# Substitutions in a minibinder against proteasome subunit beta

This site on the eukaryotic proteasome subunit beta posed a mixed chemical problem: a binder had to pair with the backbone of an exposed strand while accommodating the aromatic and charged side chains around it. All structures and binding effects were computed rather than measured, and they may be mistaken.

Target sequence: MDNTIQRLKAGEVNLGTSIMAVAYEGGVVIGADSRTTTGAYIANRVTDKLTHISDRIYCCRSGSAADTQAVADAVTHHLSLFSVLHGQPDVSTAAQLFSQIVYSNKEQLSAGIIVAGWDKHNGGSVYNVPLGGGVFKQPWAIGGSGSAYIYGYCDSNFRSGWNREQTLEFVKNALSLAMRRDGSSGGTIRMAAIDEEGVERHFVPGDKLPELAEKIC

Starting binder: DARRRLREKGERANRKLAAELNKHPGYARDEKLVRALEEALEEGNIDDAWNALVEAHERYGIGPDDISLRIWFYEDENGKRKVAMEFVPRSR

Folding the sequences together gives this model.
Amino acid sequence: MDNTIQRLKAGEVNLGTSIMAVAYEGGVVIGADSRTTTGAYIANRVTDKLTHISDRIYCCRSGSAADTQAVADAVTHHLSLFSVLHGQPDVSTAAQLFSQIVYSNKEQLSAGIIVAGWDKHNGGSVYNVPLGGGVFKQPWAIGGSGSAYIYGYCDSNFRSGWNREQTLEFVKNALSLAMRRDGSSGGTIRMAAIDEEGVERHFVPGDKLPELAEKIC
Amino acid sequence: DARRRLREKGERANRKLAAELNKHPGYARDEKLVRALEEALEEGNIDDAWNALVEAHERYGIGPDDISLRIWFYEDENGKRKVAMEFVPRSR
Repeated sequence: MDNTIQRLKAGEVNLGTSIMAVAYEGGVVIGADSRTTTGAYIANRVTDKLTHISDRIYCCRSGSAADTQAVADAVTHHLSLFSVLHGQPDVSTAAQLFSQIVYSNKEQLSAGIIVAGWDKHNGGSVYNVPLGGGVFKQPWAIGGSGSAYIYGYCDSNFRSGWNREQTLEFVKNALSLAMRRDGSSGGTIRMAAIDEEGVERHFVPGDKLPELAEKIC
Repeated sequence: DARRRLREKGERANRKLAAELNKHPGYARDEKLVRALEEALEEGNIDDAWNALVEAHERYGIGPDDISLRIWFYEDENGKRKVAMEFVPRSR
């Protein structure tokens, strides 16, 4: 996961921050921080690293912003054509397309990708597509430079059987921890909870983590 | 028939969202942001729609500090794919 930074060309925008996804009963949560960098400089503090691929499928990306955007655009385009003929694609189908592109171009791309979503065949699922390709279905996945700080937290605190709200809280807490400790991570948290009913997007301002949030009544 | 019910639900949600946002005079006068959100919903661009909403929140304080939105696709009467959004109560 950390290897994506080592493949960056001079001047490339680095996404390589904190990304994660967690499957729960009936869906997934995918989340990311919002910071991007060019070398040591912060390029954007409010980047949306959650990328819509298909109705119930998102990815989050680490490594080169340009490389991963190009891959995501190609997959999104292919799946838009696929869906006209076959209906909503499975999450595994999207993950396999990501993997094919990353593997075929592994010497030229800096791309670590987590694919997460819901489909009627498998419910919520998480796929890790690491640098160099491959496809690994996992109950949770973390990526980017910030992941180094949260492996232990996630191993110790993950529980199967969580509901959506518990999973959102877990992702928020894990990303907050990574953002406090990783200089390349920061900004805001964006999350998407994805299930049979649809997509819920969540935004948490950076100065509120782990902070009092004003309740919605 | 199911397609029509989803369309009506989506249109109703977007009208309610617009009404809520336009209570904020700063937003109502920000013609570029208003247009950006409306165009994103109309063109079915879920990411642009979501990010326009976050910008409205950050710029004008619309909604609570943490915002949560349910977002879905629907088709209009001509078959064009559009996006609908609505605020989600936090007590879920």

In the starting model, the binder's first strand ran along target residues Val199 to Phe203, while its fourth helix lay across target His52, Arg201 and Phe203. Each step altered the binder and was compared with the baseline, the best design up to that point.

## 1. Ser68→Tyr and Phe73→Val

The predicted effect of Ser68→Tyr with Phe73→Val on binding was unfavorable. In the binder's first strand, Ser68 had hydrogen-bonded to target His202, and Phe73 had rested against target His52 and Asp55. The variant could not be placed reliably, and neither substitution could be singled out.

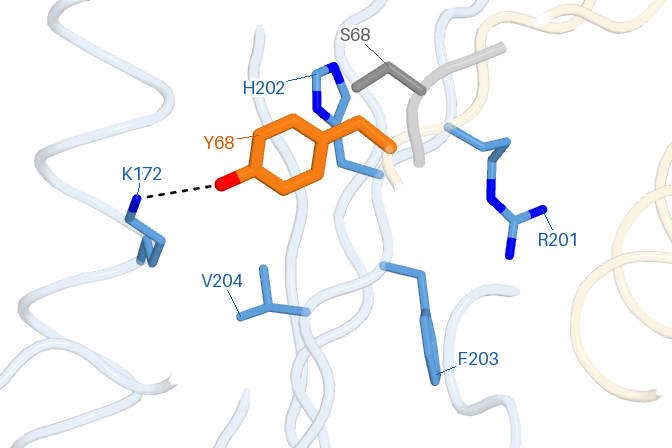
Ser68→Tyr, with the old side chain in gray, the new one in orange, and target residues including Lys172 and His202 in blue. In every panel, a dashed line is a polar contact in that particular model; the text goes by what most predictions agree on, which may be fewer bonds.

## 2. Asp66→Tyr and Ser68→Tyr

With Asp66→Tyr and Ser68→Tyr, the target was expected to be held more weakly. Binder Asp66, in a loop, had only grazed the target around Pro205, and no dependable complex emerged. Tyr68 was common to both steps so far, which cast suspicion on it without isolating it.

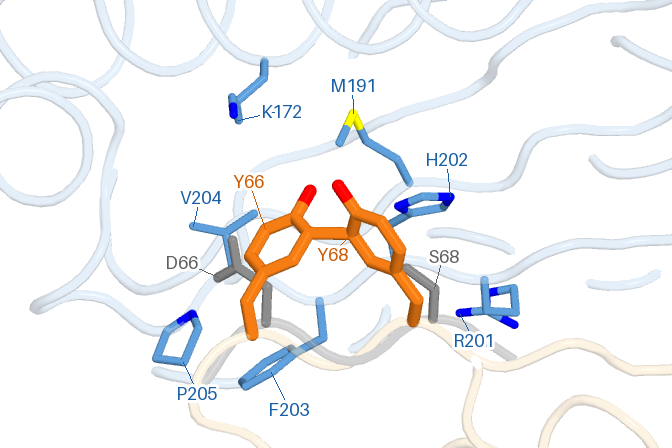
Asp66→Tyr and Ser68→Tyr near target Lys172, His202 and Pro205.

## 3. Asp47→Glu and Val88→Glu

Asp47→Glu with Val88→Glu seemed to diminish predicted affinity. Binder Asp47 had reached from the helix to form a salt bridge with target Arg201 and a hydrogen bond to the His52 backbone. Binder Val88, in a loop, had touched target Glu200. The new arrangement was uncertain, but a longer acid might have fitted poorly at 47, or Glu88 might have repelled Glu200.

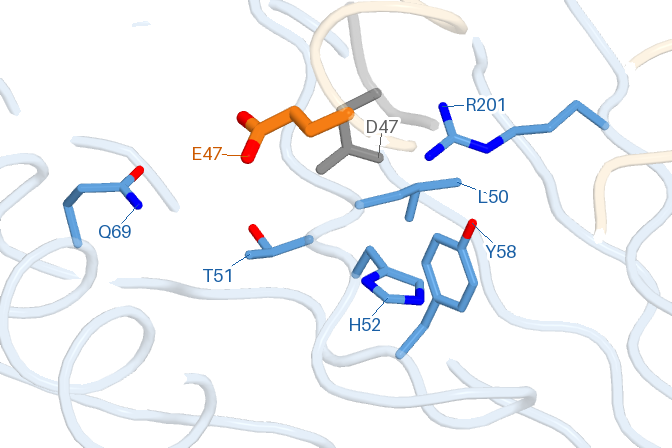
Asp47→Glu near target His52, Tyr58 and Arg201.

## 4. Trp50→Ile and Asp66→Leu

Trp50→Ile with Asp66→Leu had an unfavorable computed effect on binding. The binder's helical Trp50 had covered target Arg201, His202 and Phe203, whereas Asp66 was peripheral. Losing the broad indole ring was a plausible cause, although the variant gave no trustworthy structure.

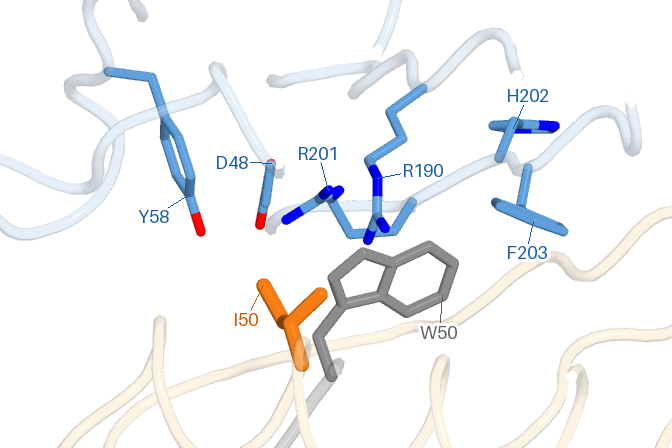
Trp50→Ile beside target Arg201, His202 and Phe203.

## 5. Ser68→Gln

With Ser68→Gln alone, the binder was predicted to grip the target less tightly. Serine had both nestled against target His202 and hydrogen-bonded to it. Glutamine can also form hydrogen bonds, so its length may have been the difficulty, but its placement remained unresolved. The starting design was still the baseline.

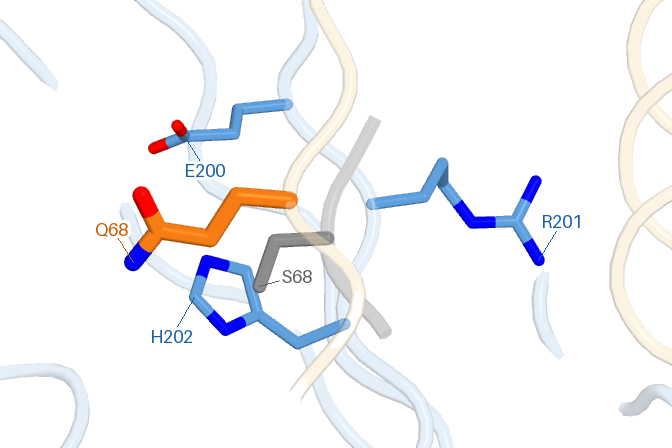
Ser68→Gln beside target Glu200, Arg201 and His202.

## 6. Ile46→Met and Ile67→Leu

Ile46→Met with Ile67→Leu appeared to enhance modelled affinity greatly, and both entered the baseline. In the helix, Met46 extended beyond target His52 to Tyr58 and Val199. In the strand, Leu67 kept isoleucine's backbone hydrogen bond and side-chain contact with target Phe203.

Elsewhere, binder Asp47 gained a hydrogen bond to target Tyr58, and binder Arg70 exchanged its salt bridge with target Glu200 for one with Asp195 while also touching Glu197. The interface may have settled more snugly, but neither substitution could take sole credit.

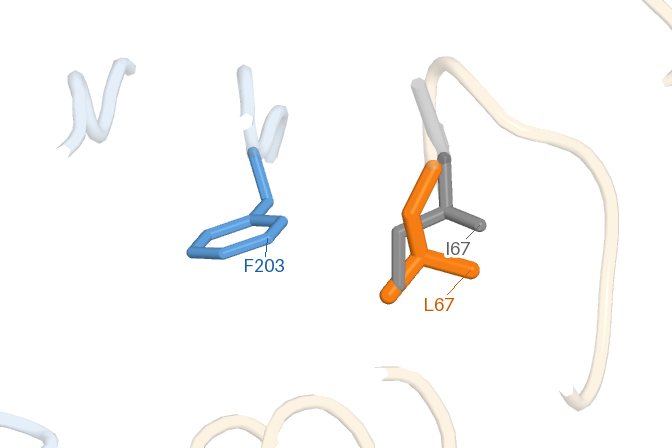
Ile67→Leu beside target Phe203.

## 7. Met46→Ile and Ile71→Leu

The predicted effect of Met46→Ile with Ile71→Leu was favorable, and the pair was carried forward. Restored Ile46 touched only target His52, so methionine's wider reach was apparently dispensable. Leu71, like isoleucine, paired with the backbone of target Val199 and lay against Arg201. These contacts did not explain the gain.

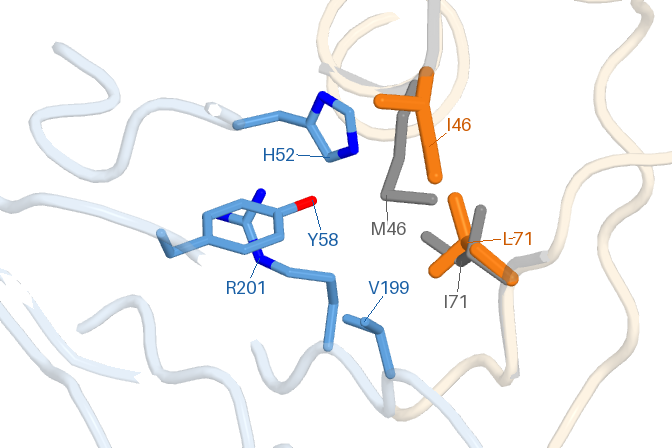
Met46→Ile and Ile71→Leu with target His52, Tyr58, Val199 and Arg201.

## 8. Asp65→Tyr

Adopting Asp65→Tyr was expected to loosen the hold on the target. The binder's loop aspartate had formed a salt bridge with target Lys208. Tyrosine instead leaned on target Pro205 and Lys208 and hydrogen-bonded to Asp207, which apparently did not make up for the lost charge pair.

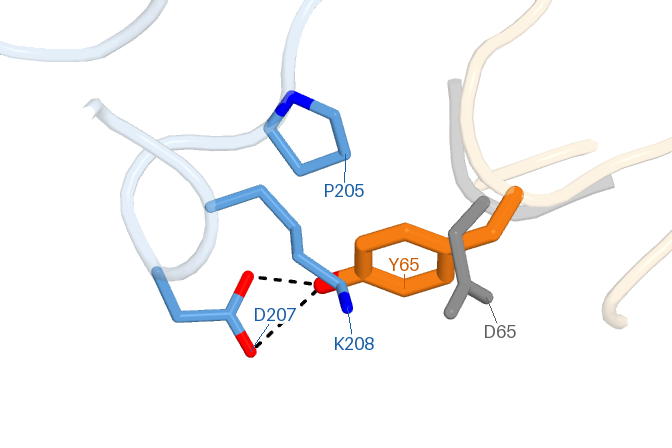
Asp65→Tyr with target Pro205, Asp207 and Lys208.

## 9. Arg92→Glu

Arg92→Glu seemed to leave predicted affinity essentially intact, and was not retained. At the binder's C-terminus, neither residue made a persistent target contact, which probably explained the tolerance of a reversed charge.

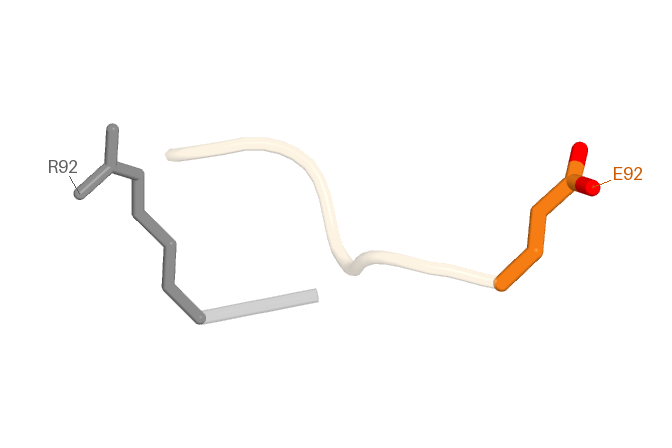
Arg92→Glu, with the old binder overlaid on the new pose and no target residue close enough to draw.

## 10. Leu71→Ala and Val88→Leu

Leu71→Ala with Val88→Leu had a strongly unfavorable computed effect. Ala71 kept the backbone bond to target Val199 but no longer reached Arg201, while Leu88 still touched target Glu200. Binder Asn51 and Ser68 also lost their packing against target Asp48 and His202, respectively. Removing nonpolar bulk at 71 was the likelier cause, though it was not tested alone.

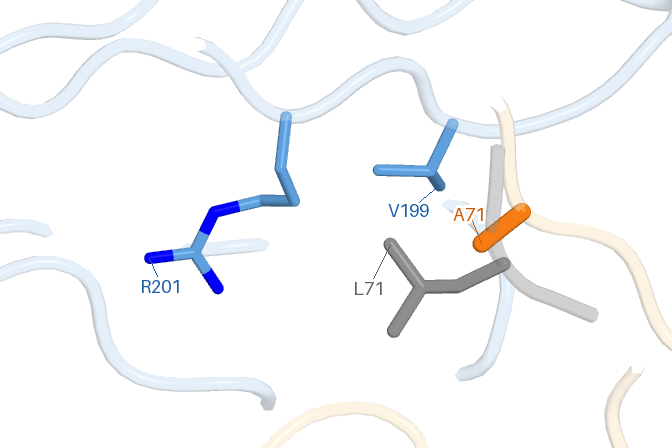
Leu71→Ala beside target Val199 and Arg201.

## 11. Asn51→Tyr and Ser68→Trp

With Asn51→Tyr and Ser68→Trp, the target was predicted to be held about equally tightly, and the baseline stood. The binder sat differently, however. Position 51 gave up hydrogen bonds to target Asp48 and Arg190 for contact with Leu212. Trp68 kept a hydrogen bond to target His202 and spread over Leu168, Glu169, Lys172, Met191 and Val204. Gains and losses may have cancelled.

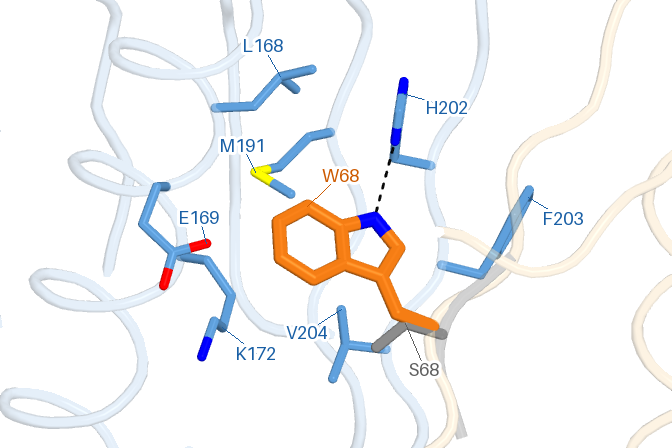
Ser68→Trp near target Leu168, Lys172, Met191 and His202, with the old binder overlaid on the new pose.

## 12. Val54→Ile and Ser68→Asn

Val54→Ile with Ser68→Asn appeared to diminish modelled affinity sharply. The binder's helical Val54 had met target Phe203, and Ser68 the adjacent His202. Both replacements were larger and might have crowded the target strand, but there was no reliable complex in which to check this.

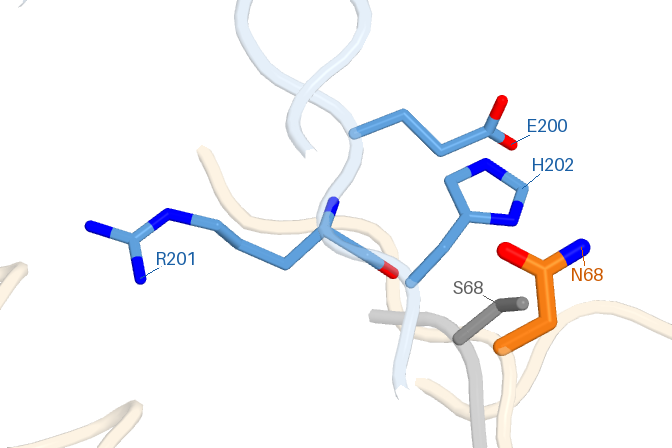
Ser68→Asn beside target Glu200, Arg201 and His202.

## 13. Leu67→Gln

The predicted effect of Leu67→Gln was strongly unfavorable. Leucine had paired with the backbone of target Phe203 and rested against that residue. The variant had no well-defined binding mode. Because glutamine offers the same backbone groups, its polar amide was probably ill-suited to these nonpolar surroundings.

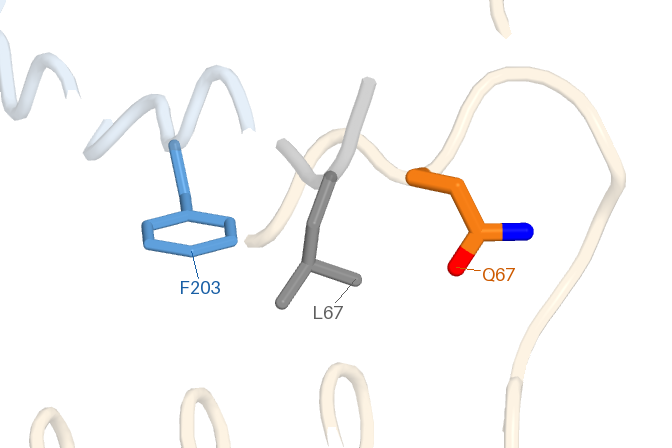
Leu67→Gln beside target Phe203, with the variant overlaid on the earlier design's pose.

## 14. Arg92→His

Arg92→His was expected to leave the target held about as tightly, and was not adopted. Histidine, like arginine and glutamate before it, found no lasting partner on the target, suggesting that this terminus contributed little.

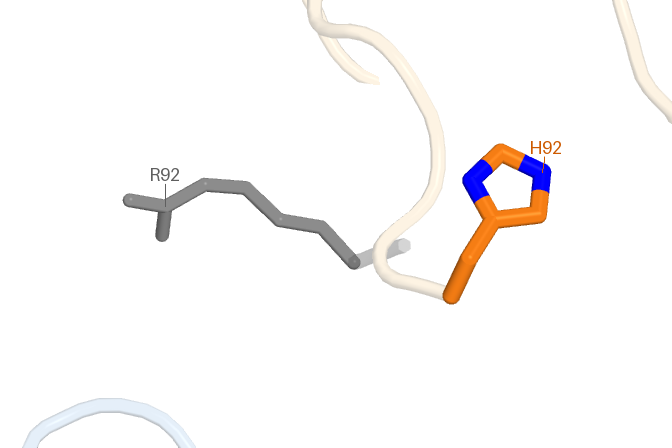
Arg92→His, with the old binder overlaid on the new pose and no target residue within drawing range.

## 15. Leu69→Ala

Leu69→Ala seemed to enhance predicted affinity and joined the baseline. Both residues engaged target Arg201 through the backbone alone. Binder Ser68 lost its hydrogen bond to target His202, while binder Phe73 and Arg81 lost their packing and salt bridge, respectively, with target Asp55. These losses did not explain the improvement, although a smaller side chain may have eased the strand's fit.

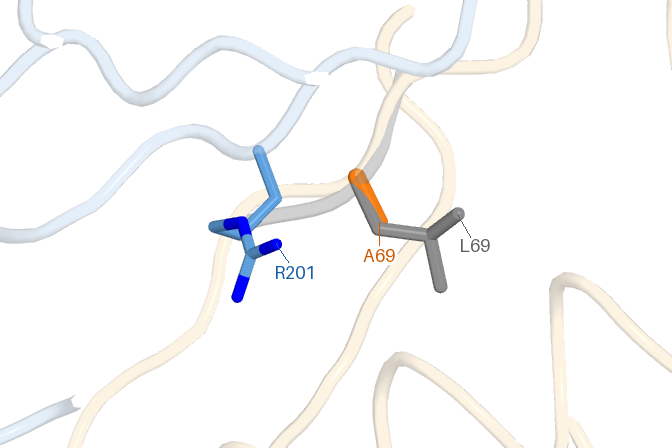
Leu69→Ala beside target Arg201.

## 16. Asn51→Tyr

Asn51→Tyr alone had a strongly unfavorable computed effect. The binder's helical asparagine had hydrogen-bonded to target Asp48 and Arg190, a role suited to an amide that both donates and accepts. Tyrosine made no stable contact. This suggested that Trp68 had compensated in step 11, albeit on a different baseline.

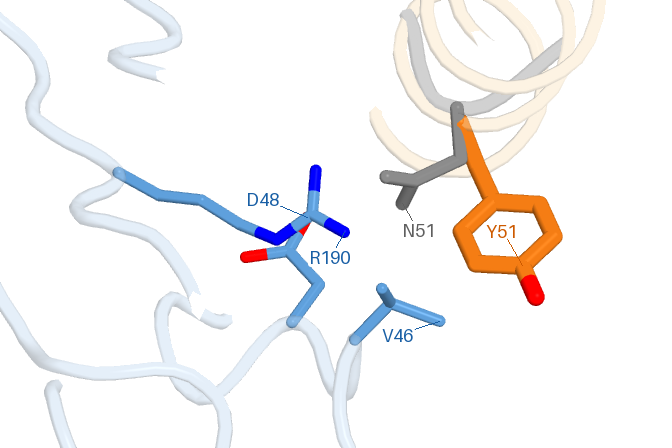
Asn51→Tyr near target Val46, Asp48 and Arg190.

## 17. Asp47→Asn and Ala69→Leu

With Asp47→Asn and Ala69→Leu, the target was predicted to be held far more weakly. Asn47 avoided the like charge of target Asp48 and hydrogen-bonded to Arg201 and the Leu50 backbone, but gave up the Arg201 salt bridge and the bonds to His52 and Tyr58. Leu69 kept its backbone bond, and the contacts lost in step 15 returned. The decline exceeded that step's gain, suggesting that neutralizing Asp47 carried its own cost.

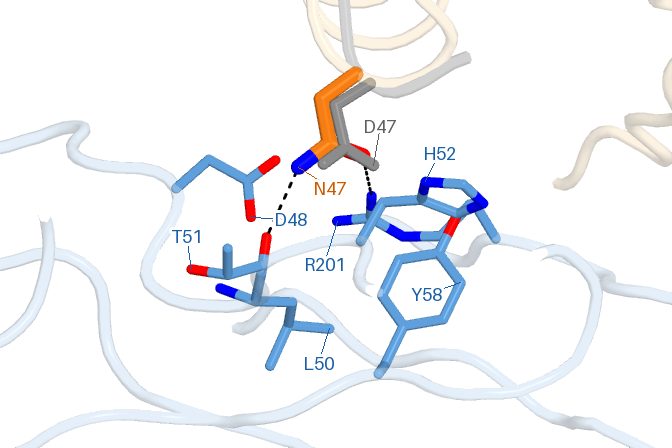
Asp47→Asn among target Asp48, Leu50, His52, Tyr58 and Arg201.

## The best design and the target's preferences

The best design came from step 15 and differed from the start by Ile67→Leu, Leu69→Ala and Ile71→Leu. Its predicted binding was far better, and its interface was modelled with confidence.

Final binder: DARRRLREKGERANRKLAAELNKHPGYARDEKLVRALEEALEEGNIDDAWNALVEAHERYGIGPDDLSARLWFYEDENGKRKVAMEFVPRSR

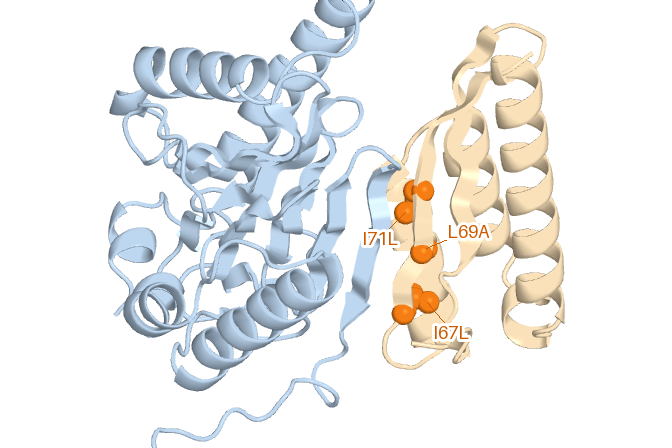
The final complex, with the target in pale blue, the binder in pale orange, and side chains that differ from the start as orange spheres.

The predictions favored a binder strand paired through its backbone with target Phe203, Arg201 and Val199, carrying leucine at 67, a small alanine at 69 and leucine at 71. On the helix, they favored a short acid at 47 for target Arg201 and an amide at 51 for target Asp48 and Arg190. Binder Trp50 and Val54 supplied nonpolar cover for target Phe203, although neither was varied alone. An acid at 65 suited target Lys208, while binder position 92 tolerated either charge.

The predictions disfavored glutamine at binder positions 67 or 68 and a lone tyrosine at 51 or 65. Paired substitutions also argued, less directly, against shrinking 50 or 71 and against lengthening or neutralizing 47. Serine remained the safest choice at 68, where a larger residue was tolerated only as tryptophan, alongside Tyr51 and in a different binding arrangement.